# Mutations in a minibinder against an Arcobacteraceae hemerythrin

The site on this hemerythrin from Arcobacteraceae poses a mixed chemical problem. Exposed aromatic and aliphatic side chains lie beside polar and charged ones, so a binder must cover the nonpolar surface while leaving the polar groups with partners or access to water. The starting design is a helical minibinder of 74 residues. All structures and binding effects described here are computed rather than measured.

Target sequence: MLINKELLPLVDMDFMNETHFEDVDLINELHQSIVTYEKDSSNENFEILKLQYKNWQNHTINHFKTEEDEMQKKGFFAYPFHKGEHDSNLYEIDTVWKNFEAKKDINELKNYIEKDLVDWLTNHILSMDTVTARFFKTGMSPCGMH

Starting binder sequence: HPTLADYIIEYFKAYYRNRFEHYKRKYGPEAKKKLEEEIRANRKELREVLKLIKDPKELKRVIKELREYVKKLQ

Predicted starting complex, target first:
């Protein structure tokens, strides 16, 4: 199990925590597919890996869209910056798969998932999502009120 | 009880740290240059955020805090 959900940081909005847990479940399943393909690089295991990667990628797209819609609805002060971070991550997710599909370098994919993605997710939740969720919950005015 | 300025400082410090780490991974020693290019490219968007701060002392504090933070990133 790559990520322990019990150690995942919680934010002030339940819908965000729920989708973060779903992300972790999909990342853990994807990681198992990577380990399986590393041990046995059959066409069958490649297709399972591809399915798991695309499922996780699609879930992430929908996850970010839901947060972005709520940011726009609530008038979040940093919406374009938070969306930009999401867009950058989605671009990297897509690029990593295309490179793997072309090169079949499982070690490069494994390193991305085990290190780069885990670090990105943890930092994004602890920082940007934490502030954004607090804003959602309080309904703070953008006018600088205490 | 945090103010809007406090929220803006907290958010953008985290944002710039994350972007800097992204650029370090991709560009190594050029990371600070890439971050500064991004900050310049989205200056209009940042200005719209800063306009939300009505108190001039708070606005000055936010600008100072963010500039110093970016300067110190390694």

Helix 1 of the binder runs along the site, from target F77 and R134 at one end to target S88 and D116 at the other. Helix 2 adds packing against target F77 and F81. Each candidate is built on, and compared with, the best design so far, called the baseline. Residues belong to the binder unless marked as the target's.

## 1. Y11F

Y11F is predicted to be beneficial. In helix 1, Y11 packs against target F76, F77, A78, H82, M128 and V131 and hydrogen-bonds to the target H82 backbone. Phenylalanine gives up that bond, keeps the packing and also reaches target F81, while Y7 loses touch with target M140. This largely nonpolar pocket appears to suit a plain ring better than one bearing a hydroxyl. The mutation enters the baseline.

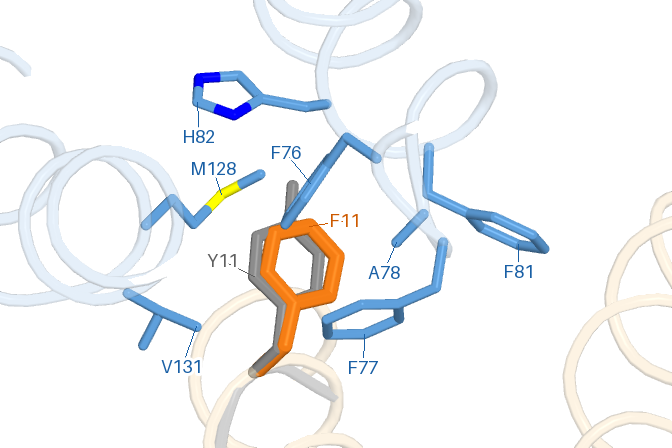
Y11F among target F76, F77, A78, F81, H82, M128 and V131, with the old side chain in gray, the new one in orange and target residues in blue. Throughout, dashed lines are the polar contacts of just the one model drawn; the text counts only contacts that most of the models share.

## 2. V49L

Predicted binding is weaker with V49L. From helix 2, valine rests on target F77. Leucine extends to target A78 as well, but L52 loses its own contact with target F77, suggesting that the longer side chain disturbs neighboring packing. V49 stays.

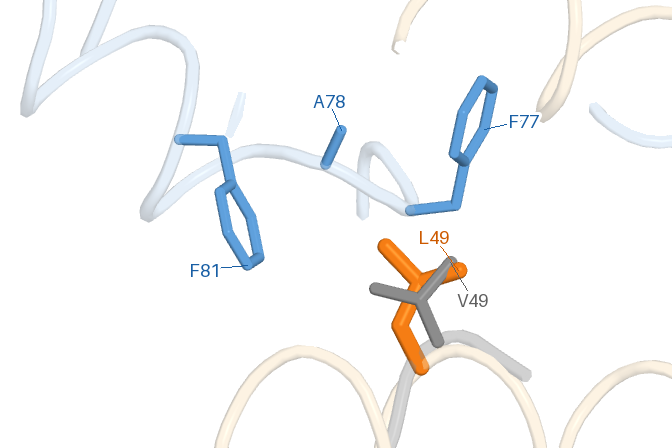
V49L beside target F77, A78 and F81.

## 3. F12A

F12A is computed to be strongly unfavorable. The helix 1 phenylalanine covers target A78 and F81, whereas alanine makes no stable contact. N42 also leaves target F81, and R19 loses a baseline salt bridge to target E85. New contacts from N18 to target E85 and from Y7 to target M140 apparently cannot replace the nonpolar surface that the ring buries. F12 is retained.

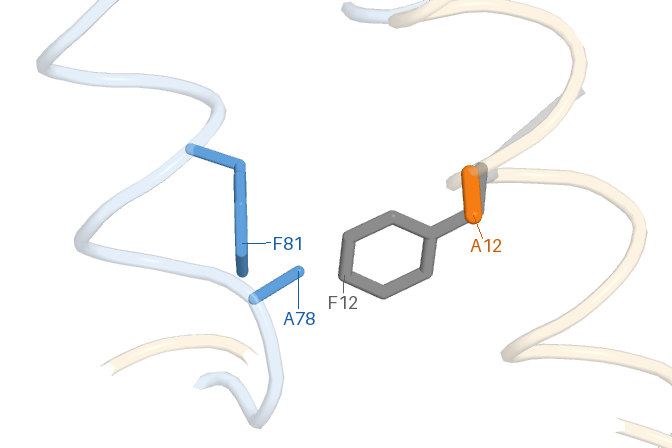
F12A beside target A78 and F81.

## 4. V49A

V49A is expected to reduce affinity. Alanine still touches target F77, and Y7 regains target M140, but a methyl group probably fills the space less completely than valine does. With leucine also disfavored, the position seems to have a narrow size preference. The baseline is unchanged.

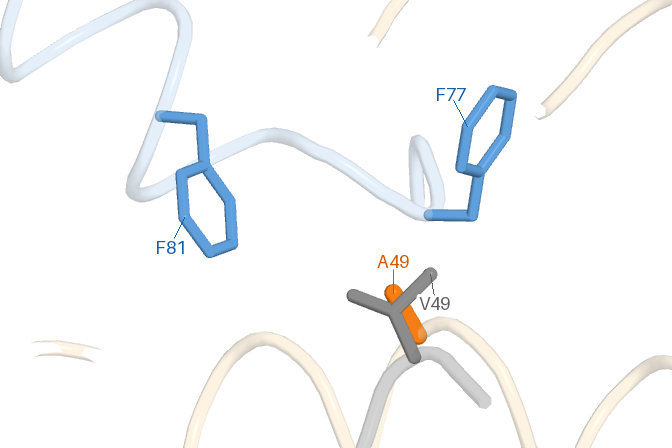
V49A beside target F77 and F81.

## 5. N42V+L46D

The predicted effect of N42V+L46D is strongly negative. In helix 2, position 42 loses its packing on target F81, while aspartate at 46 presses against that ring, which leucine only grazes. E45 gains target P80, and R19 loses its hydrogen bond to target S88. A carboxylate against a nonpolar ring may be costly to desolvate, although the two mutations cannot be judged separately. Neither is kept.

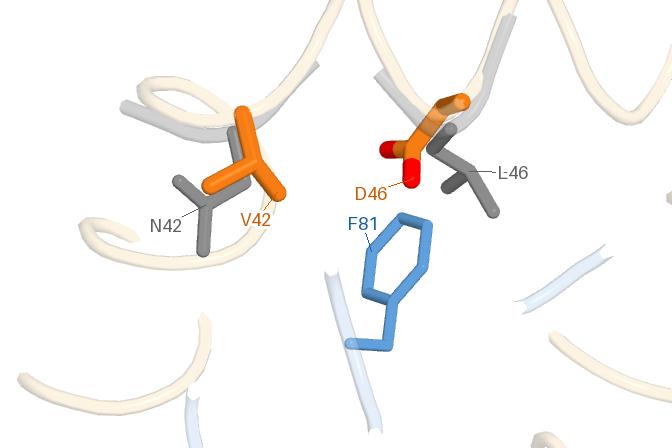
N42V+L46D near target F81.

## 6. A14I

A14I is predicted to be strongly deleterious. Alanine in helix 1 sits against target S127, and isoleucine adds target M128. However, Y15 loses target M128, F12 loses target A78, and the salt bridge from R19 to target E85 breaks. N18 gains hydrogen bonds to target E85 and N123, and E45 meets target P80. Such widespread rearrangement suggests that the branched side chain keeps the helix from seating closely. A14 stays.

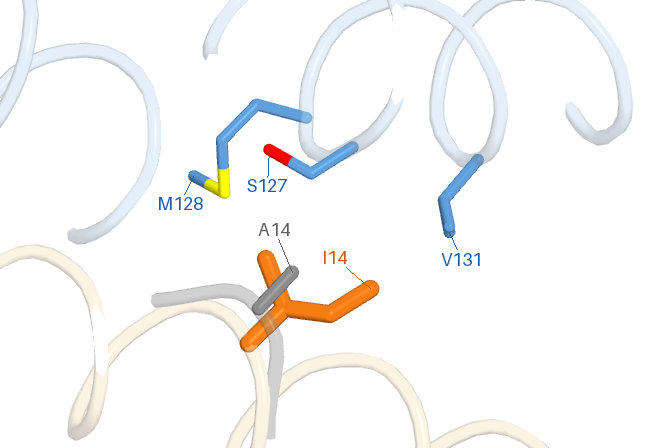
A14I beside target S127, M128 and V131.

## 7. I8W

With I8W, predicted binding is much weaker. Both isoleucine and tryptophan pack on target F77 from helix 1, so the contacts do not explain the loss. The indole may be too bulky for a spot that L4, V49 and L52 also surround. The baseline keeps I8.

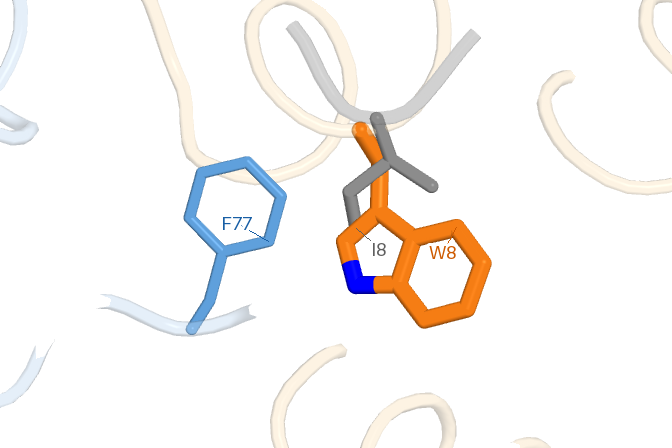
I8W beside target F77.

## 8. R25L

R25L is computed to be unfavorable. In the baseline, this helix 1 arginine forms a salt bridge with target E92. Leucine has no lasting contact with the target, and the bridge between R19 and target E85 also disappears. A long cationic side chain appears better suited to this acidic end of the site, and R25 is retained.

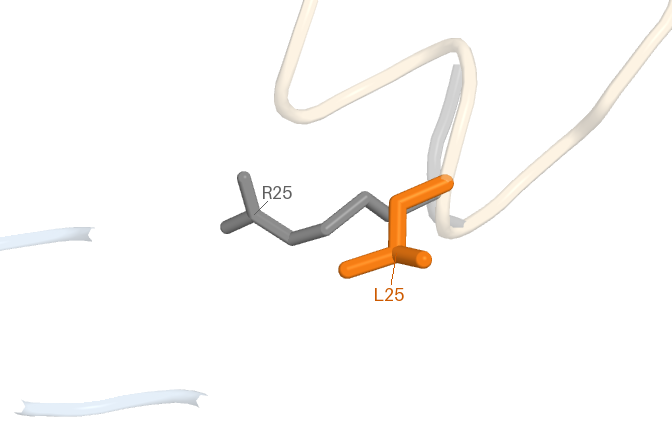
R25L, with the old binder laid onto the new pose and no target residue close enough to be drawn.

## 9. N18Q

N18Q is expected to enhance affinity. In the baseline, this helix 1 asparagine only brushes target E85, N123, H124, S127 and M128. Glutamine packs against target E85, H124 and M128, and hydrogen-bonds to target H124 and the target W120 backbone. The extra methylene probably brings the neutral amide within reach of these partners. N18Q joins Y11F in the baseline.

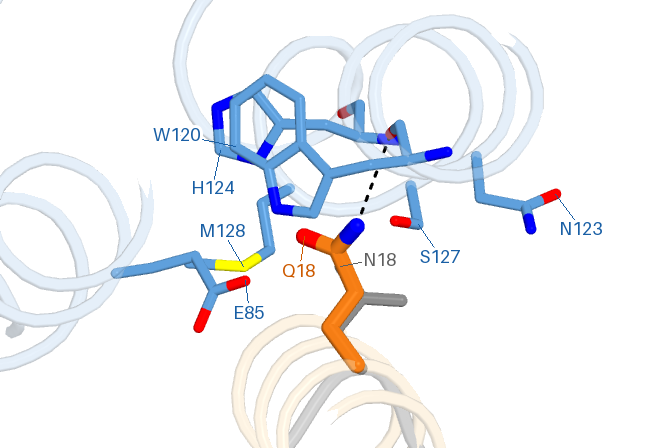
N18Q among target E85, W120, N123, H124, S127 and M128.

## 10. P56M

P56M is predicted to be neutral. Position 56 lies in helix 3, where neither proline nor methionine makes sustained contact with the target, consistent with the lack of effect. The mutation is not carried forward.

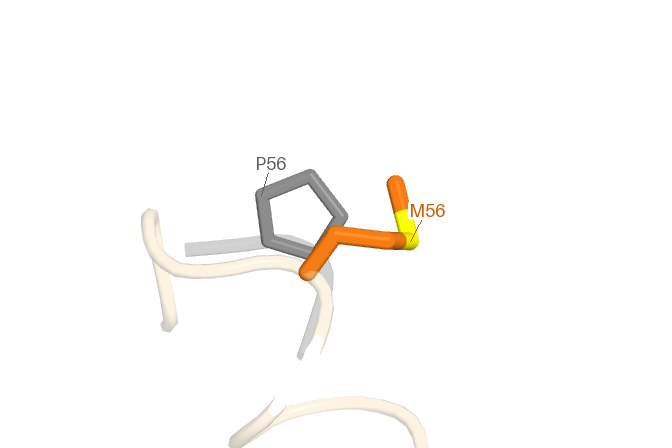
P56M, with no target residue close enough to be drawn.

## 11. F11M+E45F

F11M+E45F is expected to reduce affinity sharply. The pair removes the ring from the pocket around target F76, M128 and V131 and replaces the helix 2 glutamate on target F81 with a bulky aromatic. The complex cannot be modelled with confidence, so the new contacts are unknown. Poorer pocket filling, crowding near target F81, or both could be responsible. Both mutations are discarded.

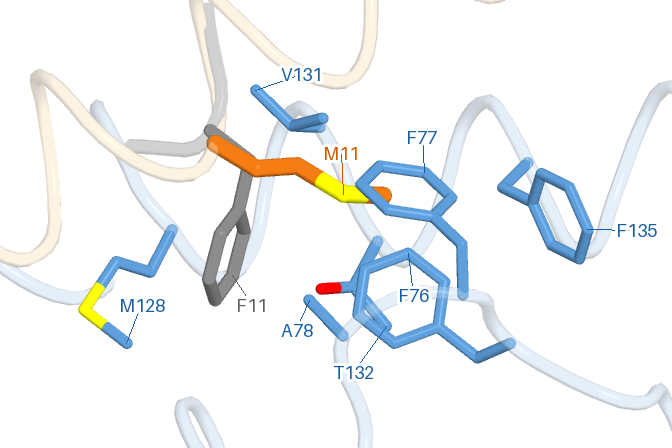
F11M, with the variant laid onto the earlier design's pose, among target F76, F77, A78, M128, V131, T132 and F135.

## 12. N42D+L52I

N42D+L52I is computed to be highly unfavorable. These helix 2 positions keep their partners, target F81 for 42 and target F77 for 52, so the contacts offer no explanation. A new negative charge beside an aromatic ring and a β-branched side chain in the helix are both possible costs, but neither is isolated. The baseline stands.

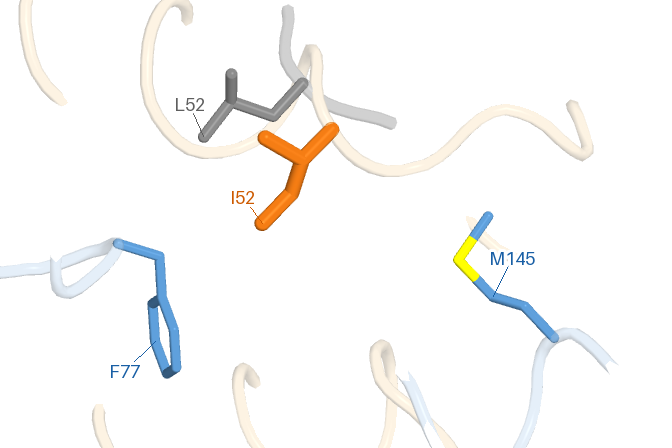
L52I near target F77 and M145.

## 13. F12E

The predicted effect of F12E is negative and large. No reliable binding arrangement emerges for this candidate. Glutamate replaces the ring that covers target A78 and F81 with a charged group, and the result agrees with F12A in suggesting that this patch needs a large nonpolar partner. F12 stays.

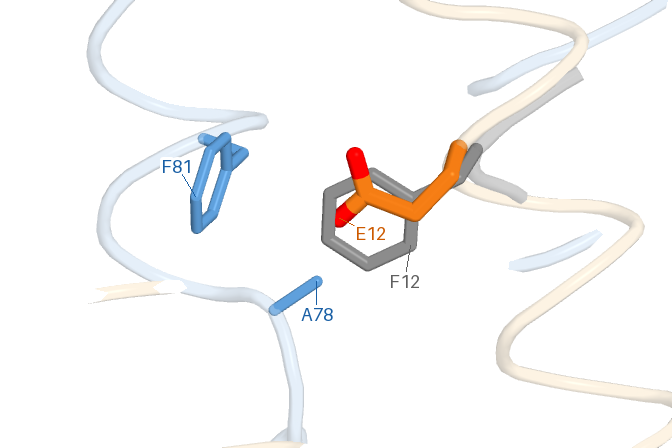
F12E, with the variant laid onto the earlier design's pose, beside target A78 and F81.

## 14. E10Q

E10Q is predicted to be deleterious. Glutamine preserves the packing from helix 1 on target V131 but loses the salt bridge to target R134. Because the two side chains are nearly the same size, the negative charge is the likely source of the difference. E10 is retained.

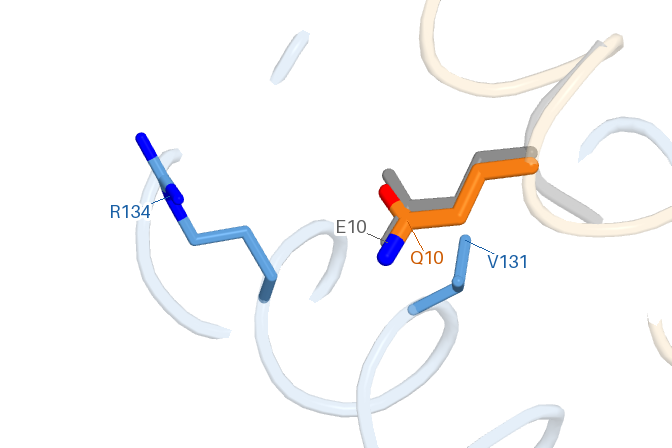
E10Q beside target V131 and R134.

## 15. Q18D

Predicted binding is far weaker with Q18D. Aspartate hydrogen-bonds to target S127 but loses glutamine's packing and its bonds to target W120 and H124. Y15 gains target E85, while R19 releases target S88 and R25 releases target E92 and D116. Like asparagine, aspartate is probably too short, and its charge may also be repelled by target E85. The baseline keeps Q18.

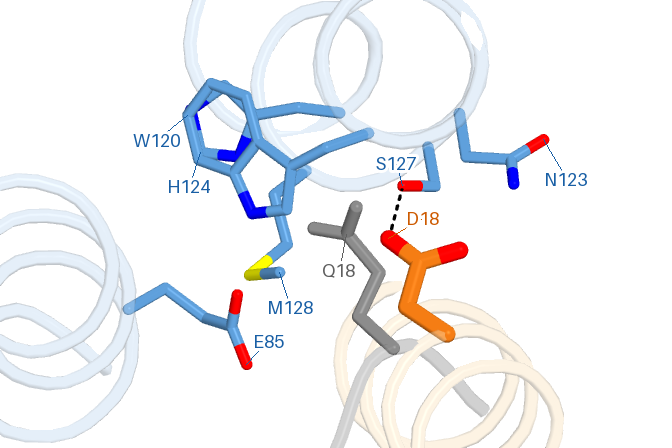
Q18D among target E85, W120, N123, H124, S127 and M128.

## 16. F12V+V49I

F12V+V49I has a negative predicted effect. Valine at 12 no longer reaches target A78 or F81. Isoleucine at 49 picks up both while staying on target F77, but F11 loses target F81. Helix 2 may partly fill the space vacated by the ring, which would fit a milder loss than with F12A, although neither mutation is tested alone. The pair is not adopted.

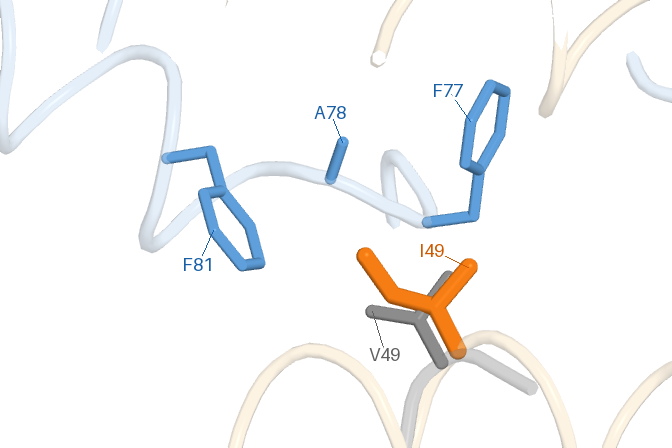
V49I beside target F77, A78 and F81.

## 17. V49F

V49F is computed to be strongly unfavorable. The candidate yields no trustworthy model of the complex, so its contacts cannot be assigned. A phenyl ring probably overfills the space that valine occupies against target F77, in keeping with the size preference suggested by leucine and alanine. V49 stays.

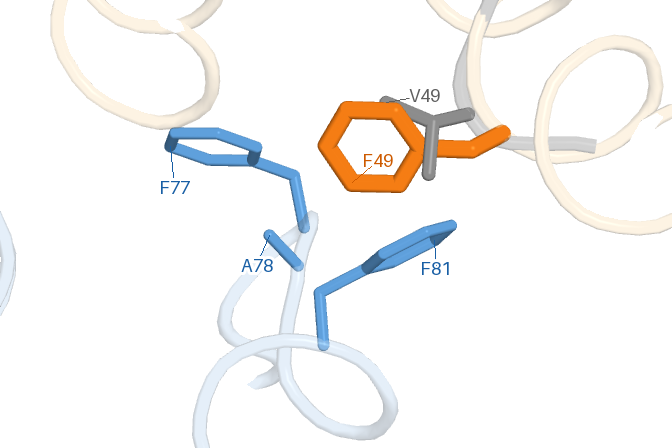
V49F, with the variant laid onto the earlier design's pose, beside target F77, A78 and F81.

## 18. P2E+Y7L

The predicted effect of P2E+Y7L is positive. In the N-terminal loop, proline only skims target M140, whereas glutamate forms a salt bridge with target R134. In helix 1, leucine keeps tyrosine's packing on target F77, F135 and M140 but gives up target V131 and R134. Q18 also gains packing on target W120. The smaller side chain may leave the arginine more accessible to the new carboxylate, but the gain belongs to the pair. Both mutations enter the baseline.

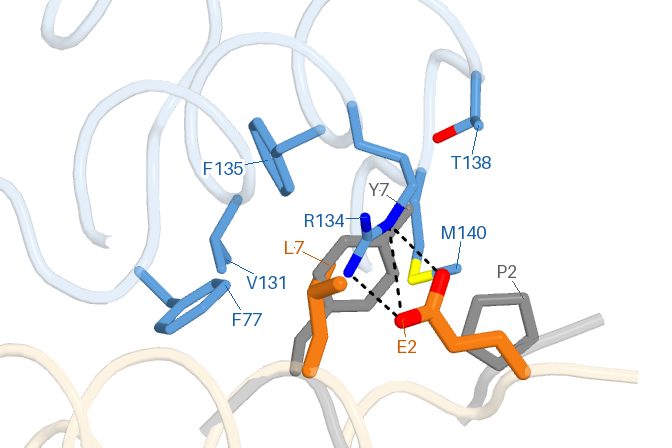
P2E+Y7L near target F77, V131, R134, F135, T138 and M140.

## 19. F11L+V49I

F11L+V49I is predicted to be highly deleterious. Leucine at 11 keeps target F77, A78, M128 and V131 but loses target F76, F81 and H82, and isoleucine at 49 touches only target F77. The binder shifts, with F12 leaving target A78 and Q18 losing target E85 and its bond to the target W120 backbone. An underfilled pocket is a plausible cause, though V49I may contribute. Neither mutation is kept.

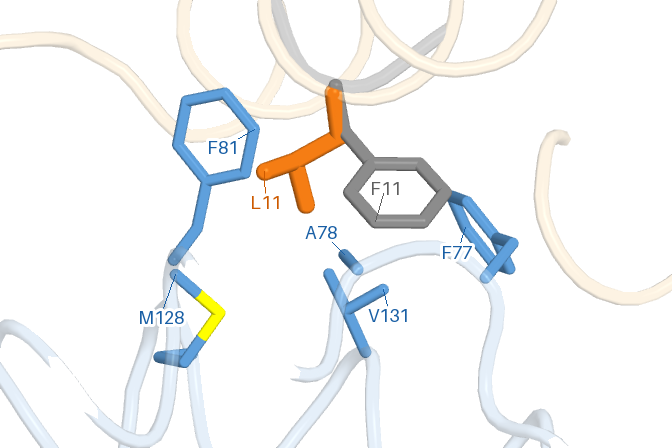
F11L, with the old binder laid onto the new pose, among target F77, A78, F81, M128 and V131.

## Final design

The best design is candidate 18, which carries P2E+Y7L+Y11F+N18Q. Its predicted binding is much stronger than that of the starting design, and its interface is modelled with confidence.

Final binder sequence: HETLADLIIEFFKAYYRQRFEHYKRKYGPEAKKKLEEEIRANRKELREVLKLIKDPKELKRVIKELREYVKKLQ

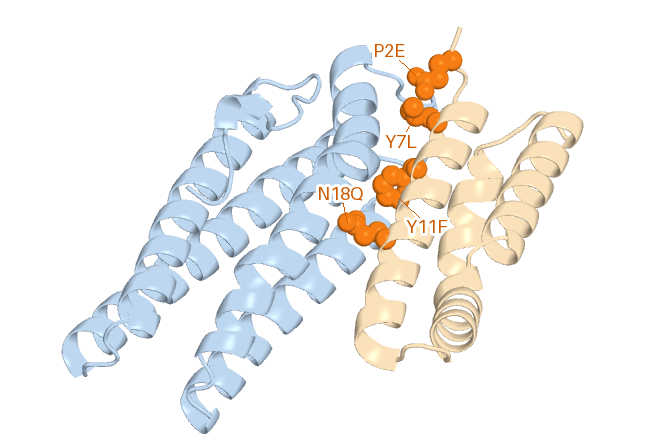
The whole final complex, with the target in pale blue, the binder in pale orange and the side chains that differ from the start as orange spheres.

## What the predictions favor

The predictions favor an aromatic core on helix 1, with F11 in the pocket lined by target F76, F77, A78, F81, H82, M128 and V131, and F12 over target A78 and F81. Y15 extends this packing across target F81 and M128, although it is not varied here. Around target F77, the best design uses the aliphatic residues L4, L7, I8, V49 and L52. Fit appears to matter more than bulk: valine is preferred to alanine, leucine and phenylalanine at 49, isoleucine to tryptophan at 8, and alanine to isoleucine at 14, against target S127.

Around this core, the predictions favor matched polar groups. Position 18 suits a neutral amide long enough to reach target H124 and the target W120 backbone. Target R134 favors acidic partners, namely E10 and possibly E2, whose benefit is seen only together with L7. At the acidic end, R25 pairs with target E92, and R19, which is not varied, engages target E85 and S88.

The changes to avoid are shrinking or charging position 12, crowding positions 8, 14 and 49, placing aspartate at 18, and removing the charge at 10 or 25. Losing the ring at 11 and adding aspartate near target F81 also look unfavorable, though that evidence comes only from paired mutations.